The binder covered a patch on a STAS/SEC14 domain-containing protein from Pontibacter, formed by two helical stretches and the loops beside them. On one side, a loop ran into a helix that began with a proline. On the other, a helix presented a histidine among aliphatic and charged side chains.

The target sequence was: MEGPRLKAGSWLPLCFCTLNFVLYIQLKNLDMNAIEQTQQAIYRAPKLNVYVTPALRVLTIQPKGNVPSAIYRAGMTAAAETAINSKLLHWLVNAKAGGIVTPADQIWTSDVIAPRLAAASCVRKMAFVEPDDLHTKLILEDMMNKASDLFSFEMQFFAHAQDALVWFTDTETDTCF

The starting design, a minibinder of 75 residues, was: MRTFDFLGGELTEEQREELIEAAEEYFEEGSMEGLESLVRDLNDAAKRSPDGERYQEVWDEALDLRFELKERRAQ

Structure prediction before any mutation:
Amino acid sequence: MEGPRLKAGSWLPLCFCTLNFVLYIQLKNLDMNAIEQTQQAIYRAPKLNVYVTPALRVLTIQPKGNVPSAIYRAGMTAAAETAINSKLLHWLVNAKAGGIVTPADQIWTSDVIAPRLAAASCVRKMAFVEPDDLHTKLILEDMMNKASDLFSFEMQFFAHAQDALVWFTDTETDTCF
Amino acid sequence: MRTFDFLGGELTEEQREELIEAAEEYFEEGSMEGLESLVRDLNDAAKRSPDGERYQEVWDEALDLRFELKERRAQ
Repeated sequence: MEGPRLKAGSWLPLCFCTLNFVLYIQLKNLDMNAIEQTQQAIYRAPKLNVYVTPALRVLTIQPKGNVPSAIYRAGMTAAAETAINSKLLHWLVNAKAGGIVTPADQIWTSDVIAPRLAAASCVRKMAFVEPDDLHTKLILEDMMNKASDLFSFEMQFFAHAQDALVWFTDTETDTCF
Repeated sequence: MRTFDFLGGELTEEQREELIEAAEEYFEEGSMEGLESLVRDLNDAAKRSPDGERYQEVWDEALDLRFELKERRAQ
């Protein structure tokens, strides 16, 4: 019965492109509930949650509505300190249910938080999940475009948080010791 | 869309009233685009002006009108 020597071993090189595709599909199918179950809470307040997903080296900021300035600034400070101390790579703002940040808090973010992250953290990718409100989205987009002119962060908008997580796996620009 | 050459400088009371009147005019016309353009311009002015807090007060008022107009359209 047995045939002659079977030609073996050619499958691995053939699958290299498909391996990247399979990884992409697996990340697209991430269970968001399971990701939330592996999270470490950093700051919890009315209308603002900040947490880390250590396995993904992601810091997530999740506002709900308009966050009072004191809460906004305390949460963003804790987020920046955590990103620096834990050498996180990825900064995710889930702004889906978020409101509009005041001009004063926008200035503070640009003057205090972004420079700290640029100078002292490994963060270089910042993802923003689009707000449900179109006008809020347009204001946020304008703020991010102006920030990208001032700092070397790579910033992108996504309709869904899972798409941002896939984008974070693109290692082309990840440069932390 | 109306333009305001004084944005970003000191904000006089007359200029403040002009901005509020523009927001109210857009609201009465049902111009969502006008309110949104004004909110964006006030946001930028508040960030660069020595009177940033006063610009932010007008920005808050324009946003409230925009929110009210959006609710009326959802009826």

Binding was never measured; every structure and outcome described here was computed. The binder met the target with its second and third helices. Each variant was made from the best design so far, called the current lead, and compared with it.

## Variant 1: E36->D

Once E36->D was introduced, the binder was predicted to bind about as tightly as before. In helix 2, E36 had rested against the target's H135. The shorter aspartate kept that contact and added a hydrogen bond to the histidine, without evident benefit. The starting design remained the current lead.

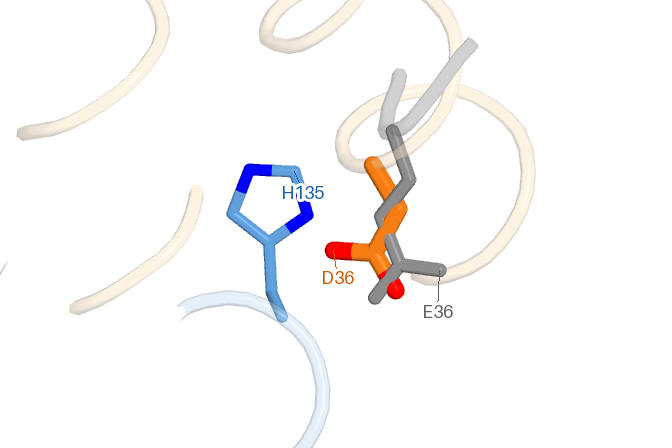
E36->D, with the old side chain in gray, the new one in orange and the target's H135 in blue. Each close-up shows one of several predicted models, with close polar atoms joined by dashes; the text goes by what most predictions agree on, which may be fewer bonds.

## Variant 2: D44->N

The D44->N variant's predicted affinity for the target decreased. D44, in helix 2, had formed a salt bridge with the target's K146 while lying near the like-charged D142. A neutral amide may have given up more attraction than repulsion, but its placement was too uncertain to confirm this. The replacement was dropped.

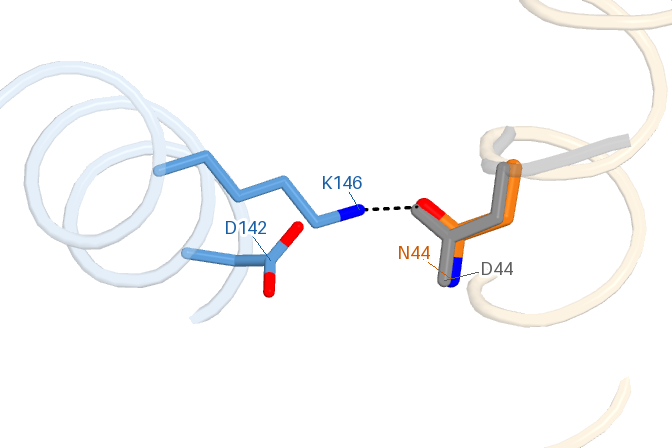
D44->N beside the target's D142 and K146.

## Variant 3: W59->Y

W59->Y made predicted binding much weaker. From helix 3, the tryptophan had lain against the target's I100, T102 and P103. The tyrosine could not be placed reliably, though its smaller, more polar ring plausibly covered this surface less well. W59 stayed.

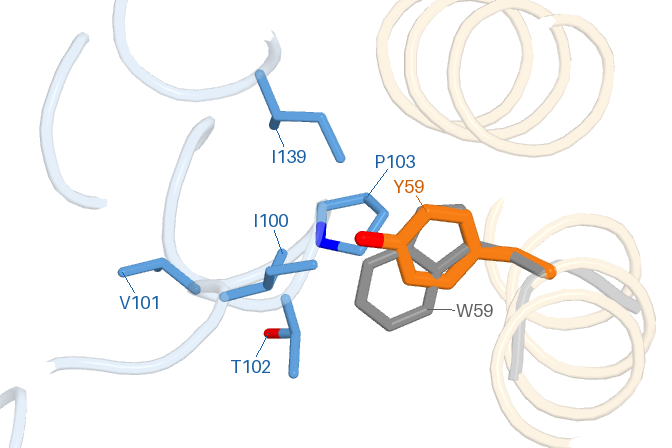
W59->Y, laid onto the earlier design's pose, near target residues I100 to P103 and I139.

## Variant 4: R66->N

Modelled binding under R66->N was severely impaired. The arginine in helix 3 had paired with the target's D133 and leaned on H135. Asparagine took no dependable position and was probably too short to make up for those contacts, so it was not kept.

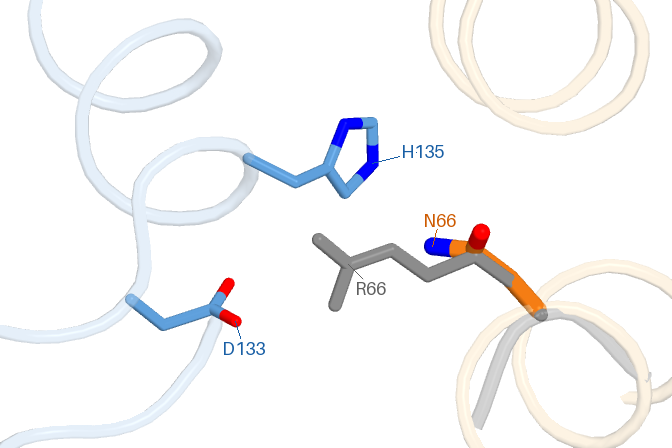
The binder's R66->N, superposed on the earlier pose, with the target's D133 and H135.

## Variant 5: K70->E

Swapping in K70->E left a roughly equal binder in the prediction. The charge reversal in helix 3 turned a salt bridge with the target's D133 into a meeting of like charges. The binder's R66 also lost its bridge to D133, and its K47 no longer bonded to target Q106 or sat near the like-charged K146. New contacts, from binder R40 to target D142 and binder F67 to target H135, may have compensated. The current lead was unchanged.

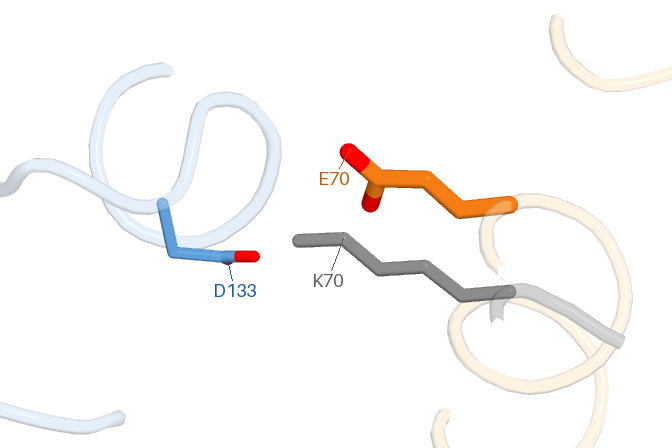
K70->E next to the target's D133.

## Variant 6: F67->Y

Once F67->Y was introduced, the design became a tighter binder in the model. F67, in helix 3, had made no consistent contact, and the tyrosine only grazed the target's loop residues N66 and I100. A hydroxyl might suit this partly polar edge, but such light contact hardly explained the gain. The variant became the current lead.

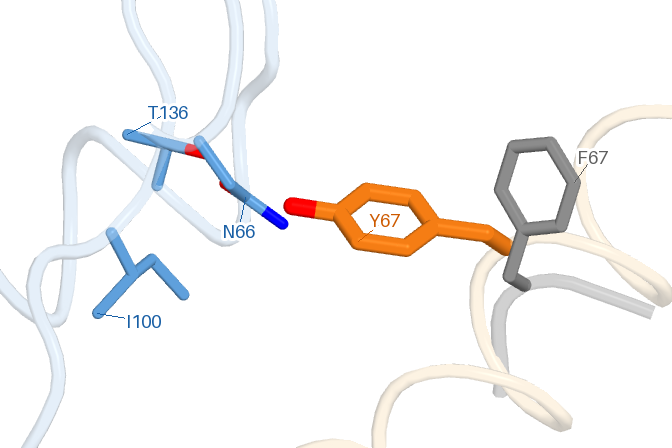
F67->Y with the target's N66, I100 and T136.

## Variant 7: L63->Y

The L63->Y variant's computed affinity fell sharply. L63, a turn along helix 3 from W59, had made a nonpolar contact with the target's I100. No trustworthy arrangement emerged for tyrosine, which may have been too bulky or polar there. Leucine was retained.

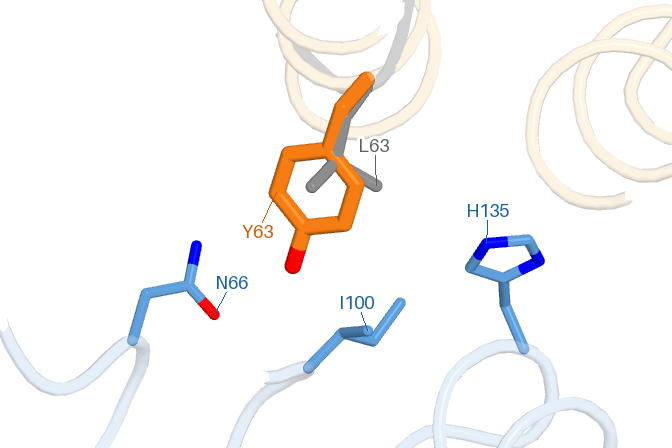
L63->Y, overlaid on the earlier pose, among the target's N66, I100 and H135.

## Variant 8: N43->Q + D44->G

N43->Q + D44->G made modelled binding far weaker. In helix 2, N43 had hydrogen-bonded to the target's Q106, and D44 had paired with its K146. Neither new residue could be located with confidence. A longer amide might have missed its partner, and glycine might have loosened the helix, but the effects could not be separated. Both were discarded.

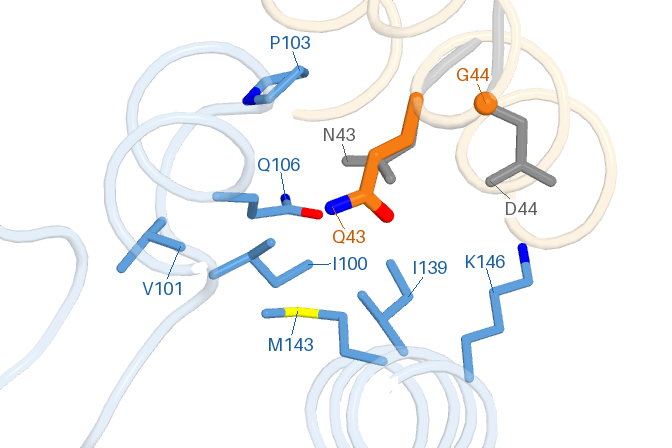
N43->Q + D44->G, laid onto the earlier pose, with target residues including P103, Q106 and K146.

## Variant 9: M32->L + K47->I

Predicted binding under M32->L + K47->I was improved. Both positions lay in helix 2, and neither residue at 32 touched the target steadily. K47 had stretched across the target's P103, Q106 and I107, whereas isoleucine met I107 alone; the binder's R40 also gained contact with target I139. Pairing two isoleucines may have helped, although neither replacement was tested alone. Both entered the current lead, joining Y67.

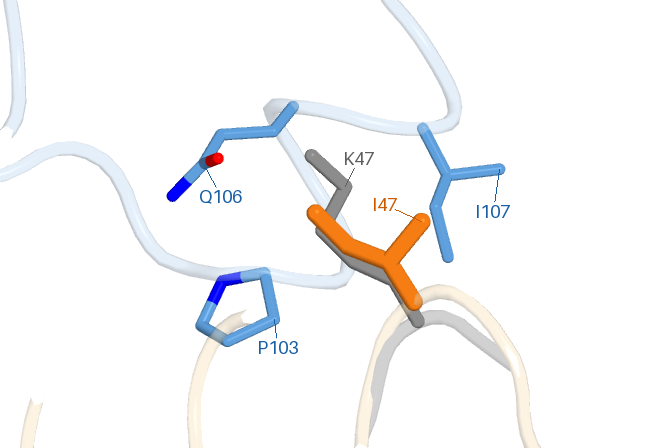
K47->I against the target's P103, Q106 and I107.

## Variant 10: I47->L

Swapping in I47->L left a much weaker binder, by prediction. Leucine touched the target's P103 and Q106 as well as I107, so lost contacts did not explain the result. The shape of isoleucine, which branches nearer the backbone, may have mattered more than reach. I47 stayed.

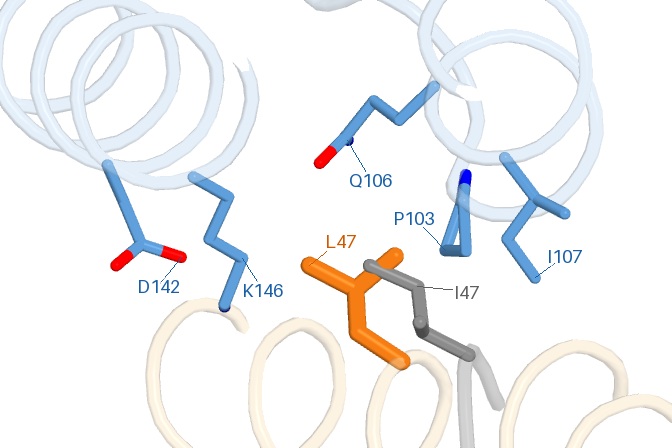
I47->L with the target's P103, Q106, I107, D142 and K146.

## Variant 11: I47->K + R66->Y

Once I47->K + R66->Y was introduced, the binder was expected to bind more weakly. Lysine again spanned the target's P103, Q106 and I107, with a hydrogen bond to Q106 and a salt bridge to D142. Tyrosine lost the arginine's bridge to target D133 and only brushed H135. The binder's Y67 gained a hydrogen bond to D133, while its R40 left target I139. The loss could not be assigned to either replacement, and neither was kept.

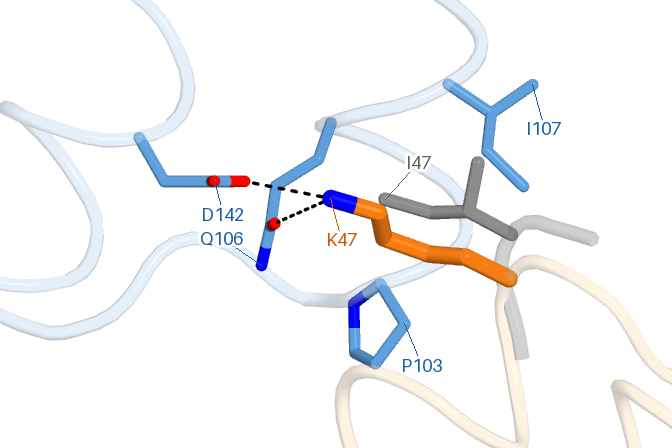
I47->K with the target's P103, Q106, I107 and D142.

## Variant 12: W59->Y

The W59->Y variant's predicted affinity decreased steeply, now in a design carrying L32, I47 and Y67. Tyrosine again found no reliable position where tryptophan had covered the target's I100, T102 and P103. The repetition suggested a need for the broad indole ring, which was retained.

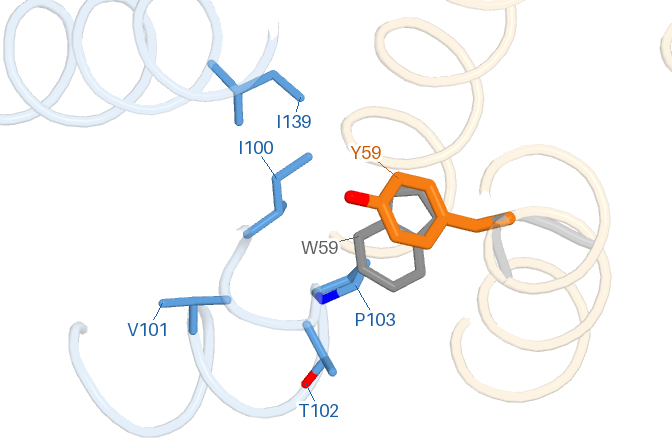
W59->Y, superposed on the earlier pose, beside target residues I100 to P103 and I139.

## Variant 13: Q56->A

Q56->A made computed binding much weaker. In helix 3, Q56 had rested on the target's P103 and hydrogen-bonded to the backbone of A104. Alanine scarcely reached the proline, and its methyl group could form no such bond. Backbone amides at the start of a helix lack their usual partners, which probably made glutamine valuable here. Q56 stayed.

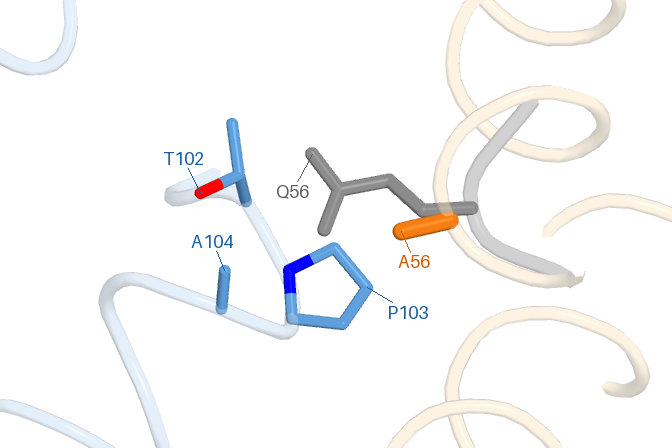
Q56->A near the target's T102, P103 and A104.

## Variant 14: Q56->I

Binding under Q56->I was predicted to be greatly impaired. Isoleucine offered more nonpolar surface than alanine, but likewise had no polar group for the backbone of target A104. Although its placement was uncertain, the two replacements together pointed to the importance of that hydrogen bond. The current lead stood.

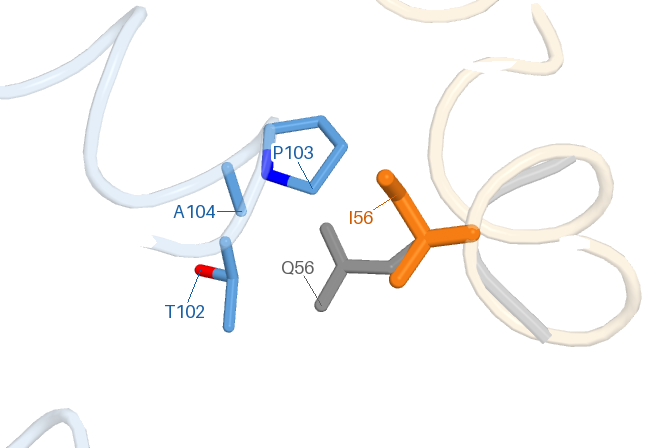
Q56->I, overlaid on the earlier pose, with the target's T102, P103 and A104.

## Variant 15: I47->M

Swapping in I47->M left a far weaker binder in the model. Where isoleucine had met the target's I107, the flexible methionine had no well-defined position. Taken with the leucine result, this implied that hydrophobicity alone was insufficient. Isoleucine was kept.

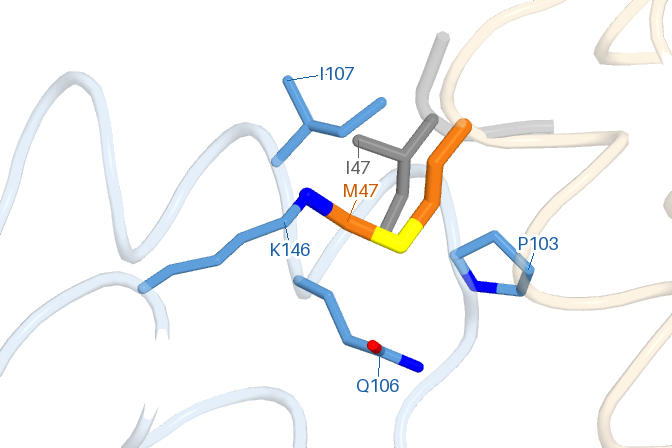
I47->M among the target's P103, Q106, I107 and K146.

## Variant 16: R66->F

Once R66->F was introduced, the binder was predicted to bind far more tightly. Phenylalanine gave up the salt bridge to the target's D133 but lay against both H135 and I139. In the binder's helix 2, L32 now touched target H135, and E36 hydrogen-bonded to that histidine and reached L138. Binder V39 lost contact with H135, and D44 lost its bridge to target K146. Better packing around the histidine apparently outweighed the lost ion pairs. The variant became the current lead.

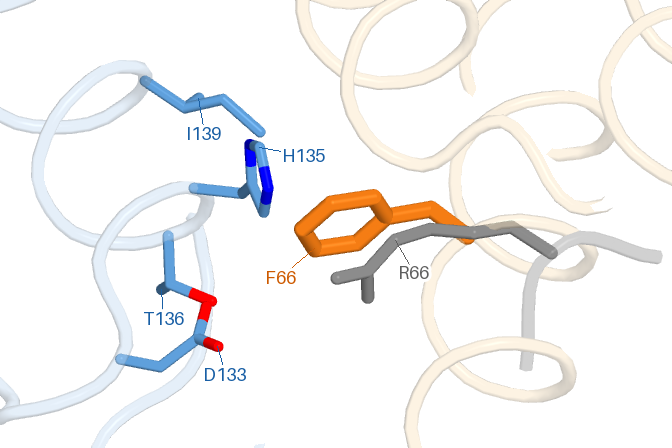
R66->F with the target's D133, H135, T136 and I139.

## Variant 17: F66->R + Y67->E

The F66->R + Y67->E variant's modelled affinity dropped greatly. Arginine recovered its bridge to the target's D133 but did not cover I139, and the contact changes in helix 2 that had accompanied phenylalanine were reversed. Glutamate made no lasting contact where Y67 had skimmed the target's N66, G99 and I100. Losing F66 probably contributed, given its effect alone, but the share due to E67 was unknown. Neither replacement was adopted.

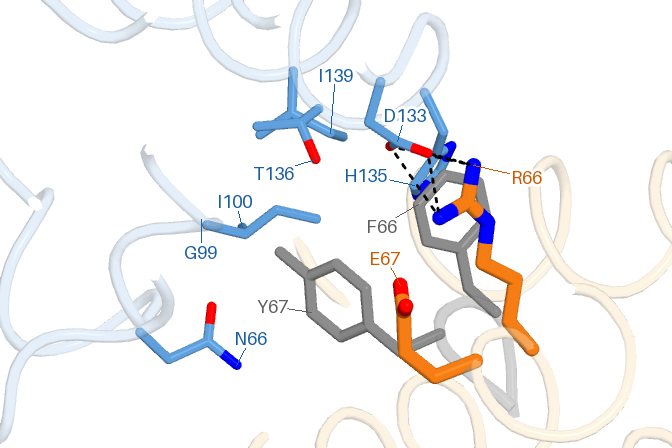
The binder's F66->R + Y67->E, with target residues including N66, I100, D133, H135 and I139.

## The resulting design

The best design was variant 16, which carried M32->L + K47->I + R66->F + F67->Y. It was predicted to bind far better than the starting design, and its interface was modelled with confidence.

Its sequence was: MRTFDFLGGELTEEQREELIEAAEEYFEEGSLEGLESLVRDLNDAAIRSPDGERYQEVWDEALDLFYELKERRAQ

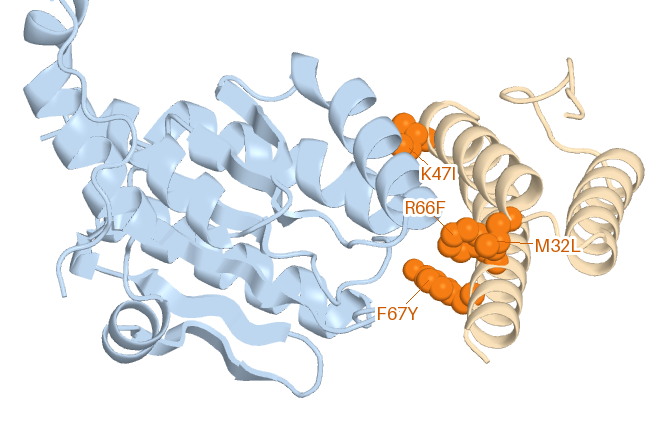
The whole final complex, with the target in pale blue, the binder in pale orange and the side chains that differ from the start as orange spheres.

Along the target's I100 to I107, the predictions favored closely specified side chains on the binder: tryptophan at 59 across the loop and proline, leucine at 63 against I100, glutamine at 56 to bond with the backbone of A104, and isoleucine at 47 against I107. They strongly disfavored tyrosine at 59 or 63, alanine or isoleucine at 56, and even leucine or methionine at 47.

Around the target's H135 and I139, they favored phenylalanine at binder position 66, with L32, E36, V39 and R40 lining the same target helix. Arginine at 66 served much less well and asparagine worse still, while tyrosine was tried only in a pair that lost ground. At the binder's peripheral position 67, tyrosine was preferred to phenylalanine.

Charge pairing was a less reliable guide. The binder tolerated a shorter acid at 36 and a charge reversal at 70, yet neutralizing D44 in the starting design lowered predicted affinity, although the best design did without its salt bridge. The predictions therefore favored leaving N43 and D44 in place, preserving the backbone hydrogen bond from Q56, and choosing well-fitted nonpolar side chains over additional salt bridges.